# Interface substitutions in an antibody Fv designed against a diphtheria toxin repressor domain

The target was the DtxR-type helix-turn-helix domain of the diphtheria toxin repressor from Corynebacterium jeikeium. The site of interest spanned helical surface, neighboring loops and a short stretch of strand.

Target sequence: MRDLVDTTEMYLRTIYELEEEGIPPLRARIAERLDQSGPTVSQTVARMERDELLTVEKDRSLKLS

Starting antibody Fv: VH: QVQLVQSGAEVKKPGASVKVSCKASGYNSTKYAINWVRQATGQGLEWMGWIVLDSGDKGYAQKFQGRVTMTRNTSISTAYMELSSLRSEDTAVYYCARDLPGSDDFTMAYWGQGTTVTVSS VL: QSVLTQPPSVSAAPGQKVTISCSGSSSNIGSDYVSWYQQLPGTAPKLLIYDDDDRASGIPDRFSGSKSGTSATLGITGLQTGDEADYYCGTLDVSGGYKVVFGGGTKLTVL

In silico complex, binder last:
């Protein structure tokens, strides 16, 4: 393993990378990239939204704050 | 071929606990979630929570917070649901179900056969 | 009461078409994908439709799903007596976190 990364930082980086690639940053794309289950991603995203680090848009895409 | 096999029927007294097991086979990965859903006779489906087999990540429905514990043993591909302080209202069939990988949503693609738990005096 | 509202029963003759509705809110159907489950008498539920309109593996194309706003619909054409079952819609409800919610179920009778 290259290094230990905080879960929040890992998600933020993944969203940023998806946006750079022109791929809508959906929870399913995060699940694929991070090899995590859908429920795990959705629970983490809900926590991050509560902490005002991102918002879930009407089209389900994730927008960094 | 994906298969979920649950432990056998249980009869319990009020105040006791029950622990239901769900063994998964035919899988290439342990990175999926196992959901627990119950159904009282003649009633609809009631979601109780989920656990990821590999990581142990979990979440419980608010109704069951404080009474439910979900655990797993990754080496035998088995998830467990334990419900404590049982009441007659907890009499139901308890199902485990696995999510569908690659879905944007929380779906239950594969279901165990169900475990009947009867709570009576 | 269930968070998602379904009619308690529907019926139609063999060969006919039926639809089953599922009404929710902006925090569930309006913001996340709907799945549909068939429960034959005495058996566990079986996934029919996921992601609003995608059929699960092995499900014939006479089963279809759709969504408009905060309502979802399961359509079944070419009804067969083997389709008699309870049908449930399910989705996430994101108000206050992550939770799965189901409709109350619809009993389909094939007359």
């Amino acid at each position: 393993m290259r290094d230990l990364v905080d879960t929040t930082e890992m998600y933020l980086r993944t969203i940023y990378e998806l946006e750079e690639e022109g791929i809508p940053p959906l929870r399913a794309r995060i699940a694929e990239r991070l090899d995590q289950s859908g429920p795990t991603v959705s629970q983490t995203v809900a926590r991050m939204e509560r902490d005002e680090l991102l918002t879930v848009e009407k089209d389900r895409s994730l927008k960094l704050s | 071929q994906v298969q979920l096999v649950q432990s056998g029927a249980e009869v319990k007294k009020p105040g006791a606990s029950v622990k239901v097991s769900c063994k998964a086979s035919g899988y290439n990965s342990t990175k999926y979630a196992i959901n627990w859903v119950r159904q009282a006779t003649g009633q609809g489906l009631e979601w109780m929570g989920w656990i990821v087999l590999d990581s142990g990540d979990k979440g419980y429905a608010q109704k069951f917070q404080g009474r439910v514990t979900m655990t797993r043993n990754t080496s035998i591909s088995t998830a467990y649901m334990e419900l404590s302080s049982l009441r007659s209202e907890d009499t139901a069939v308890y199902y485990c179900a696995r999510d569908l990988p690659g879905s944007d949503d929380f779906t239950m693609a594969y279901w165990g056969q169900g475990t009947t738990v009867t709570v009576s005096s | 009461q269930s968070v998602l509202t379904q009619p308690p029963s529907v019926s139609a003759a063999p060969g006919q078409k039926v639809t089953i509705s599922c009404s929710g809110s902006s925090s569930n159907i309006g913001s996340d994908y709907v799945s549909w489950y068939q429960q034959l008498p005495g058996t566990a539920p079986k996934l029919l439709i996921y992601d609003d309109d995608d059929r699960a593996s092995g499900i014939p194309d006479r089963f279809s799903g759709s969504k408009s706003g905060t309502s979802a619909t399961l359509g079944i054409t070419g009804l067969q007596t083997g389709d008699e079952a309870d049908y449930y819609c399910g989705t996430l409800d994101v108000s206050g976190g992550y939770k799965v919610v189901f409709g109350g179920g619809t009993k389909l009778t094939v007359l």

Residues are numbered sequentially along each chain, without an antibody numbering scheme. On the target, the site comprised Arg27, Gly38, Pro39, Thr40, Ser42, Gln43, Ala46 and Glu49 in helices, Val56, Glu57 and Arg60 in strands, and Asp35, Ser37 and Lys58 in loops.

All structures and effects on binding described here were computed, and none was measured. Each trial modified the best design so far, termed the incumbent. The first incumbent, the starting Fv, could not be placed reliably on the target.

## 1. Heavy-chain D99L

Leucine replaced Asp99 in CDR-H3, whose contacts were unknown in the unplaced starting design. The ranking was essentially unchanged, and the substitution was dropped. The variant also lacked a dependable orientation, so exchanging this charge for a hydrophobic group was not enough to define an interface.

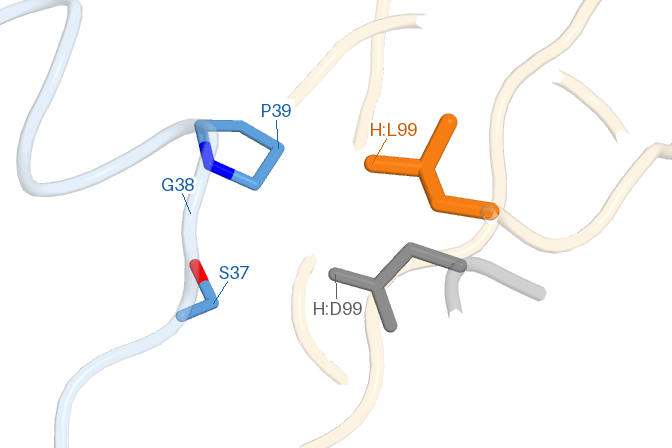
Heavy-chain D99L is shown with the old side chain in gray, the new one in orange, and target Ser37, Gly38 and Pro39 in blue. Each close-up shows one of several predicted models, with close polar atoms joined by dashes; a bond that most other predictions lack is treated as absent in the text.

## 2. Heavy-chain F106I

Phe106, another CDR-H3 residue without assignable contacts, became the smaller, branched isoleucine. This variant ranked level with the starting design, which remained the incumbent. Its placement was still uncertain, leaving no structural basis for comparing the two side chains.

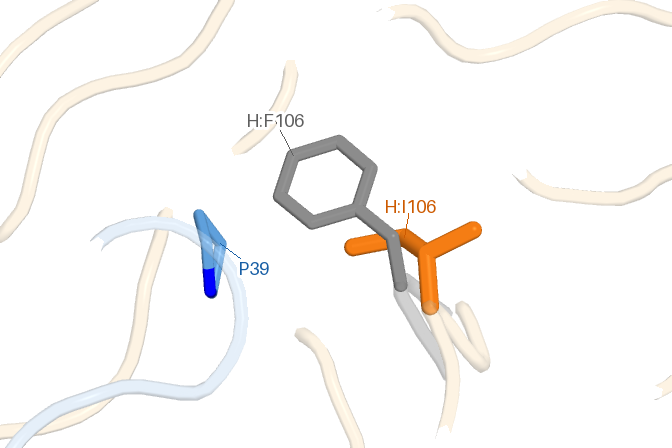
Heavy-chain F106I is shown with target Pro39.

## 3. Heavy-chain S103T and light-chain D32E/V94R

This trial added a methyl group at Ser103 in CDR-H3, lengthened the acidic Asp32 in CDR-L1 and replaced Val94 in CDR-L3 with arginine. None of the original residues had a known partner. The modelled interface improved greatly, and all three substitutions were carried forward.

The Fv now adopted a defined position. Light-chain Glu32 formed a salt bridge with target Arg27, while light-chain Arg94 paired with target Glu49 and lay against Val56. Arg94 also approached the like-charged target Arg27, a repulsion that Glu32 may have offset. Heavy-chain Thr103 made no consistent contact. The two salt bridges offered a plausible explanation, although this trial could not apportion credit.

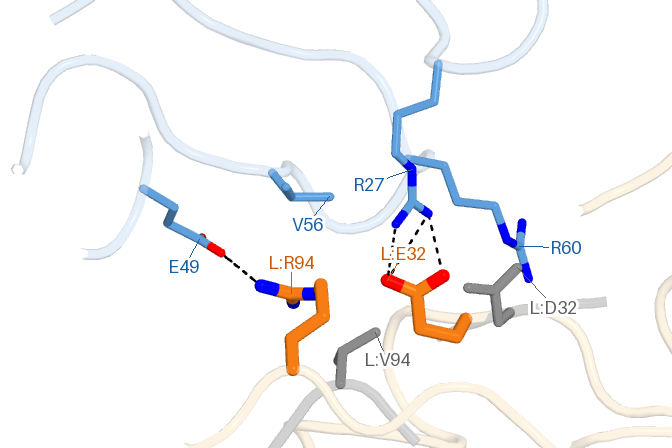
Light-chain D32E/V94R is shown with target Arg27, Glu49, Val56 and Arg60.

## 4. Heavy-chain D57Y

Asp57 in CDR-H2, which hydrogen-bonded to target Thr40, was changed to tyrosine. The variant ranked far worse, and aspartate was retained. The complex could no longer be modelled with confidence, so no new contacts could be assigned. The bulky ring probably could not reproduce the hydrogen bond made by a short carboxylate, and it may have crowded the target helix.

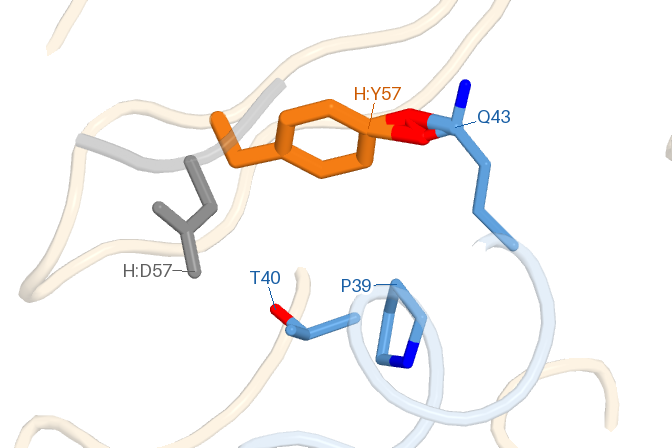
Heavy-chain D57Y is shown with target Pro39, Thr40 and Gln43.

## 5. Light-chain R94V

Arg94, which bridged to target Glu49, rested on Val56 and lay near Arg27, was returned to valine. With this reversion the modelled interface deteriorated, and the incumbent stood.

Val94 had no stable partner. Heavy-chain Val52 lost its packing on target Ser37, and light-chain Tyr98 left target Pro39 and Gln43 to hydrogen-bond with Arg27. New contacts from heavy-chain Phe106 to target Pro39 and from the light-chain Ser31 backbone to target Arg60 did not compensate. The reversion isolated a contribution from Arg94, most likely because valine lacked the reach and charge to engage Glu49.

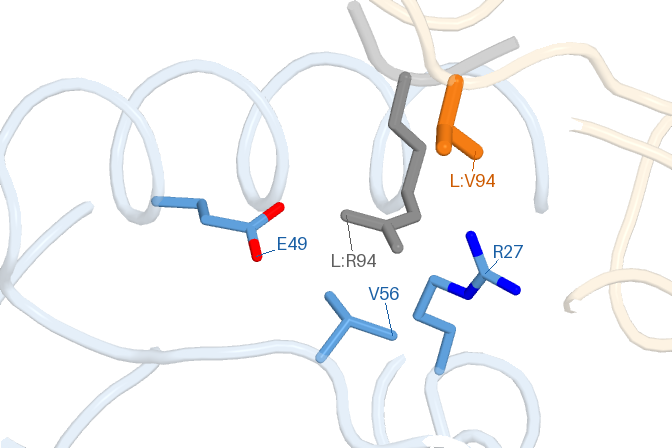
Light-chain R94V is shown with target Arg27, Glu49 and Val56.

## 6. Light-chain E32N

Glu32, the salt-bridge partner of target Arg27, was exchanged for the shorter, neutral asparagine. The design ranked worse and was set aside.

Asn32 still reached Arg27, but only through a hydrogen bond. In the heavy chain, Phe106 gained packing on target Pro39 and Lys31 lost packing on target Asp35. A negative charge appeared preferable at position 32, perhaps because the interface brought two arginines close together.

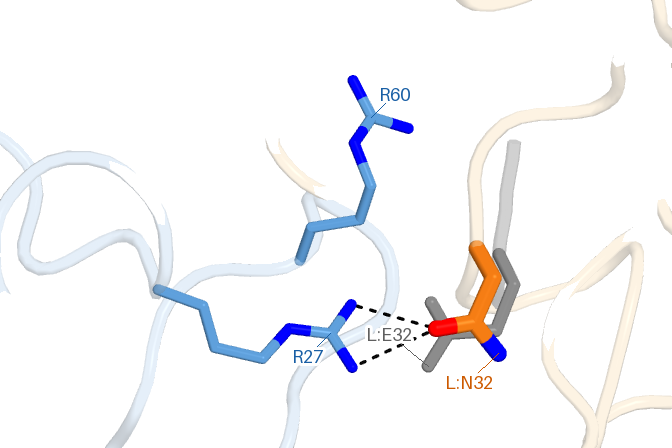
Light-chain E32N is shown with target Arg27 and Arg60.

## 7. Heavy-chain D99L and light-chain R94V

Two earlier substitutions were combined. In the incumbent, heavy-chain Asp99 only grazed target Pro39, whereas light-chain Arg94 engaged target Glu49 and Val56. The modelled interface deteriorated, and neither change was kept.

Leu99 packed against Pro39, and heavy-chain Asp105 gained packing on target Ser42. However, Val94 merely brushed target Arg27, and heavy-chain Lys31 and Val52 lost their packing on target Asp35 and Ser37, respectively. The added hydrophobic contact apparently could not make up for removing the arginine.

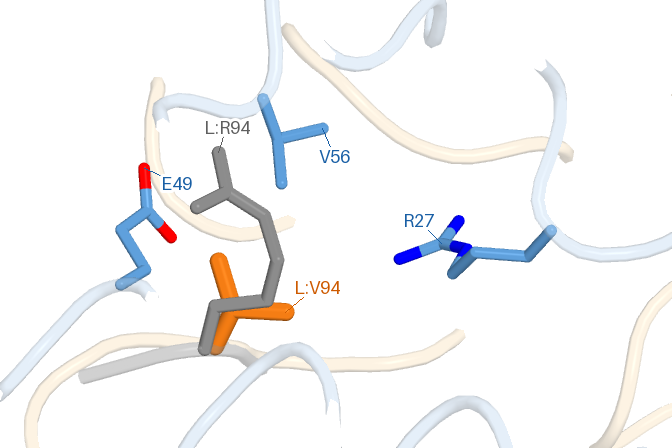
Light-chain R94V is shown alongside target Arg27, Glu49 and Val56.

## 8. Heavy-chain V52D/D57T

These substitutions moved a carboxylate within CDR-H2, where Val52 had rested against target Ser37 and Asp57 had hydrogen-bonded to target Thr40. No appreciable change in rank followed, so the incumbent was retained.

Asp52 hydrogen-bonded to both Ser37 and Thr40, while Thr57 made only marginal contact with target Thr40 and Gln43. Hydrogen bonds involving backbone atoms appeared between heavy-chain Lys58, Asp99 and Gly102 and target Gln43, Gly38 and Arg29, respectively. Against these gains, salt bridges from heavy-chain Lys31 to target Asp35 and from light-chain Arg94 to target Glu49 disappeared, as did packing of light-chain Tyr98 on target Pro39. Asp52 may have assumed the role of Asp57, with the other changes roughly cancelling.

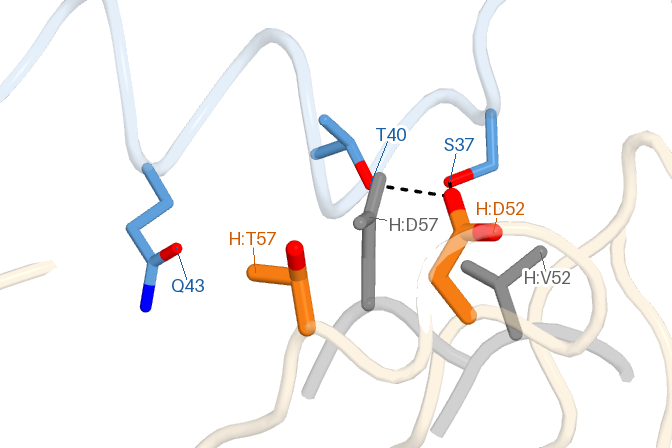
Heavy-chain V52D/D57T is shown with target Ser37, Thr40 and Gln43.

## 9. Heavy-chain W50F

Trp50 in CDR-H2, which lay across target Pro39, Thr40 and Gln43, was replaced by phenylalanine. The variant ranked far better and became the incumbent.

Phe50 kept the packing on Pro39 and Gln43 but not Thr40, and the backbone of heavy-chain Lys58 gained a hydrogen bond to Gln43. The smaller ring may have let the loop settle against the helix while preserving an aromatic face for the proline. These modest contact changes did not fully explain the size of the gain.

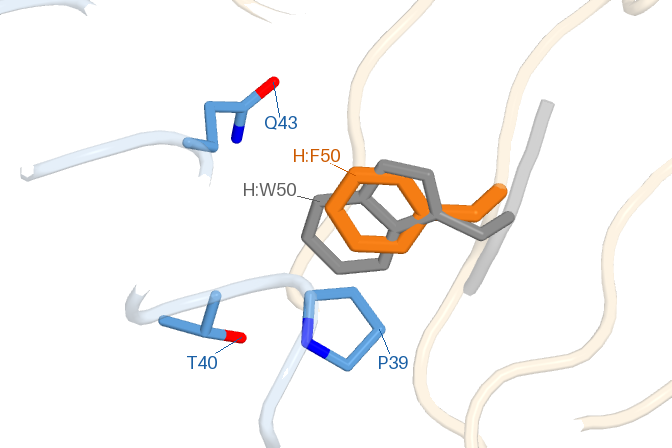
Heavy-chain W50F is shown with target Pro39, Thr40 and Gln43.

## 10. Heavy-chain D105H

Histidine replaced Asp105 in CDR-H3, which sat against target Gly38 and Pro39 and hydrogen-bonded to Ser42. The modelled interface held about steady, and the substitution was not adopted.

His105 made no persistent contact. Instead, heavy-chain Thr103 hydrogen-bonded to the backbone of target Ala28 and packed against target Ala31 and Gly38. The loop seemed able to trade one set of contacts for another of similar value.

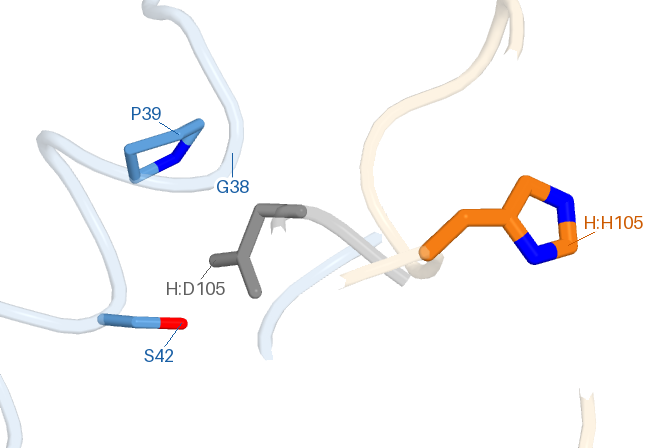
Heavy-chain D105H is shown with target Gly38, Pro39 and Ser42.

## 11. Heavy-chain D99V and light-chain S31Y/R94A

Heavy-chain Asp99, at the edge of target Pro39, became valine. Light-chain Ser31, which skimmed target Arg27, Val56, Glu57, Lys58 and Arg60, became tyrosine, and light-chain Arg94, the partner of target Glu49 and Val56, became alanine. A large deterioration of the modelled interface followed, and all three were discarded.

No reliable placement remained. Losing Arg94 probably contributed, given the earlier reversions, but its effect could not be separated from possible crowding by Tyr31 or from the change to Val99.

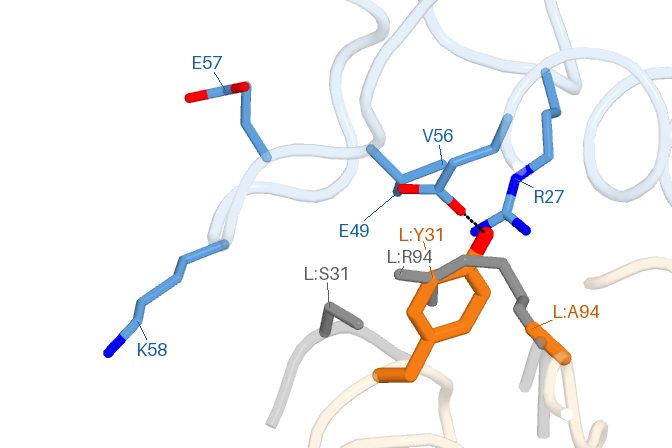
Light-chain S31Y/R94A is shown with target Arg27, Glu49, Val56, Glu57 and Lys58.

## 12. Heavy-chain A33H and light-chain G30D

Ala33 in CDR-H1, which contacted target Pro39, became histidine, and Gly30 in CDR-L1, which scarcely reached target Lys58, became aspartate. The pair ranked slightly better and was carried forward.

His33 maintained the contact with Pro39, while Asp30 packed against target Lys58 and formed a salt bridge with it. The new charge pair was a plausible source of the small gain, but neither substitution was tested alone.

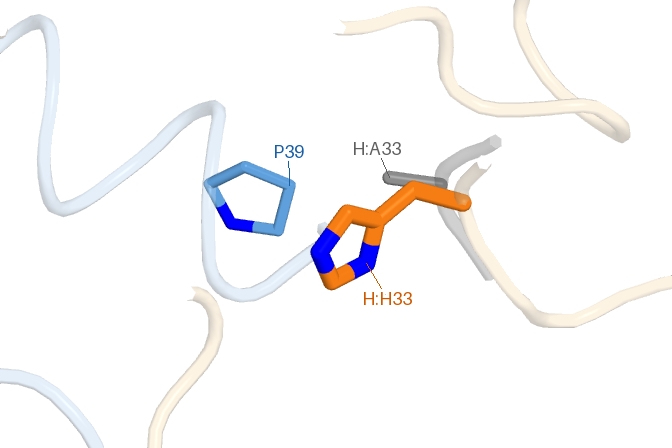
Heavy-chain A33H is shown with target Pro39.

## 13. Light-chain R94N

Asparagine was placed at Arg94, which still paired with target Glu49, covered Val56 and neighbored Arg27. The modelled interface deteriorated sharply, and arginine stayed.

Asn94 made only glancing contact with Glu49 and Val56. Hydrogen bonds were lost from heavy-chain Lys58 and Asp105 to target Gln43 and Ser42, respectively, and from light-chain Tyr33 to target Arg60. Asp105 bonded instead to the backbone of target Gly38, and light-chain Asp52 gained a salt bridge to Arg60. As with valine, the short, neutral side chain seemed unable to anchor this region, even though it removed the like-charge pairing with Arg27.

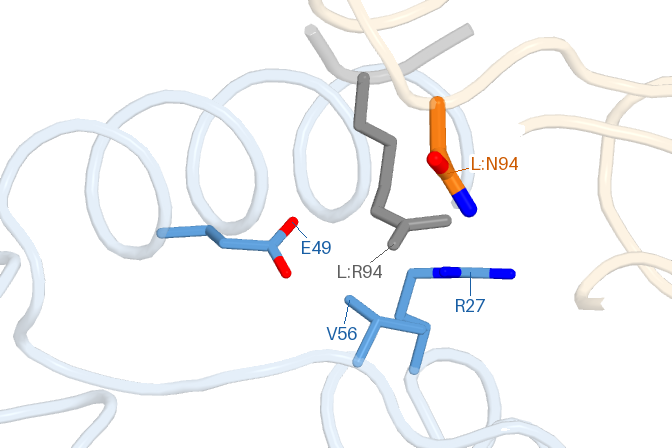
Light-chain R94N is shown with target Arg27, Glu49 and Val56.

## 14. Heavy-chain D57Q

Asp57, hydrogen-bonded to target Thr40, was changed to the longer, uncharged glutamine. This design ranked worse than the incumbent and was not kept.

Gln57 lay against Thr40 and hydrogen-bonded to target Gln43, which lost its bond to the heavy-chain Lys58 backbone. Heavy-chain Lys31 gained contacts with target Ser37 and the Asp35 backbone. Together with D57Y and V52D/D57T, this result suggested that a short carboxylate bonded to Thr40 suited this surface.

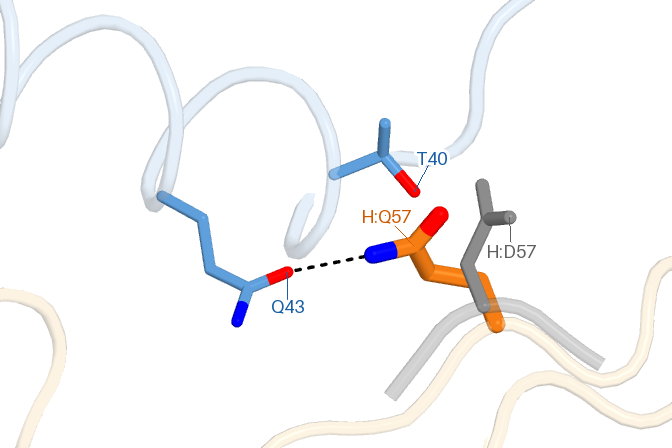
Heavy-chain D57Q is shown with target Thr40 and Gln43.

## Final design and predicted preferences of the target

The best design was that of trial 12, which carried heavy-chain A33H/W50F/S103T and light-chain G30D/D32E/V94R. It ranked far better than the starting Fv, and its interface was predicted with confidence.

Final sequence: VH: QVQLVQSGAEVKKPGASVKVSCKASGYNSTKYHINWVRQATGQGLEWMGFIVLDSGDKGYAQKFQGRVTMTRNTSISTAYMELSSLRSEDTAVYYCARDLPGTDDFTMAYWGQGTTVTVSS VL: QSVLTQPPSVSAAPGQKVTISCSGSSSNIDSEYVSWYQQLPGTAPKLLIYDDDDRASGIPDRFSGSKSGTSATLGITGLQTGDEADYYCGTLDRSGGYKVVFGGGTKLTVL

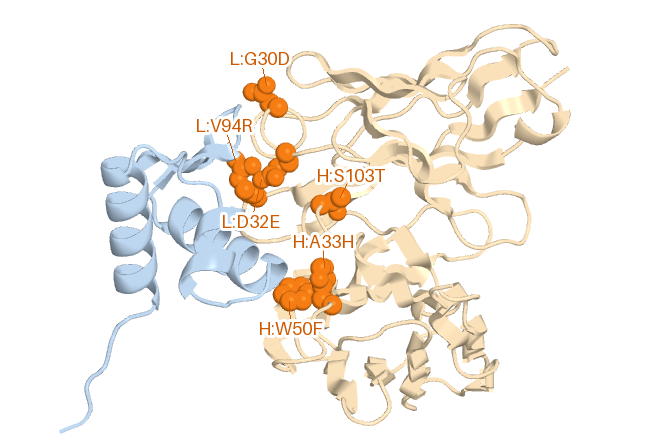
The whole final complex is shown with the target in pale blue, the binder in pale orange and the side chains that differ from the start as orange spheres.

In the light chain, the predictions favored complementary charges with sufficient reach. The best supported were Arg94, against target Glu49 and Val56, and Glu32, against target Arg27. Asp30 opposite target Lys58 had weaker support. Light-chain Tyr33 on target Arg60 and Tyr98 on target Ser42 and Gln43 added aromatic contacts but were never varied.

In the heavy chain, the predictions favored a close fit around target Ser37 to Gln43. This meant phenylalanine over tryptophan at position 50, against Pro39 and Gln43, and an aspartate bonded to Thr40, supplied by position 57 or, comparably, by V52D/D57T. Heavy-chain His33, Val52, Asp105 and the Lys58 backbone completed this patch, although position 105 tolerated histidine.

The changes predicted to be best avoided were shorter, neutral residues at light-chain positions 32 and 94 and larger, neutral residues at heavy-chain position 57. Hydrophobic residues at heavy-chain position 99 showed no benefit in the combinations tried. Overall, the modelled target favored a compact aromatic ring on its proline, a short hydrogen-bond acceptor beside it, and opposite charges for Arg27 and Glu49.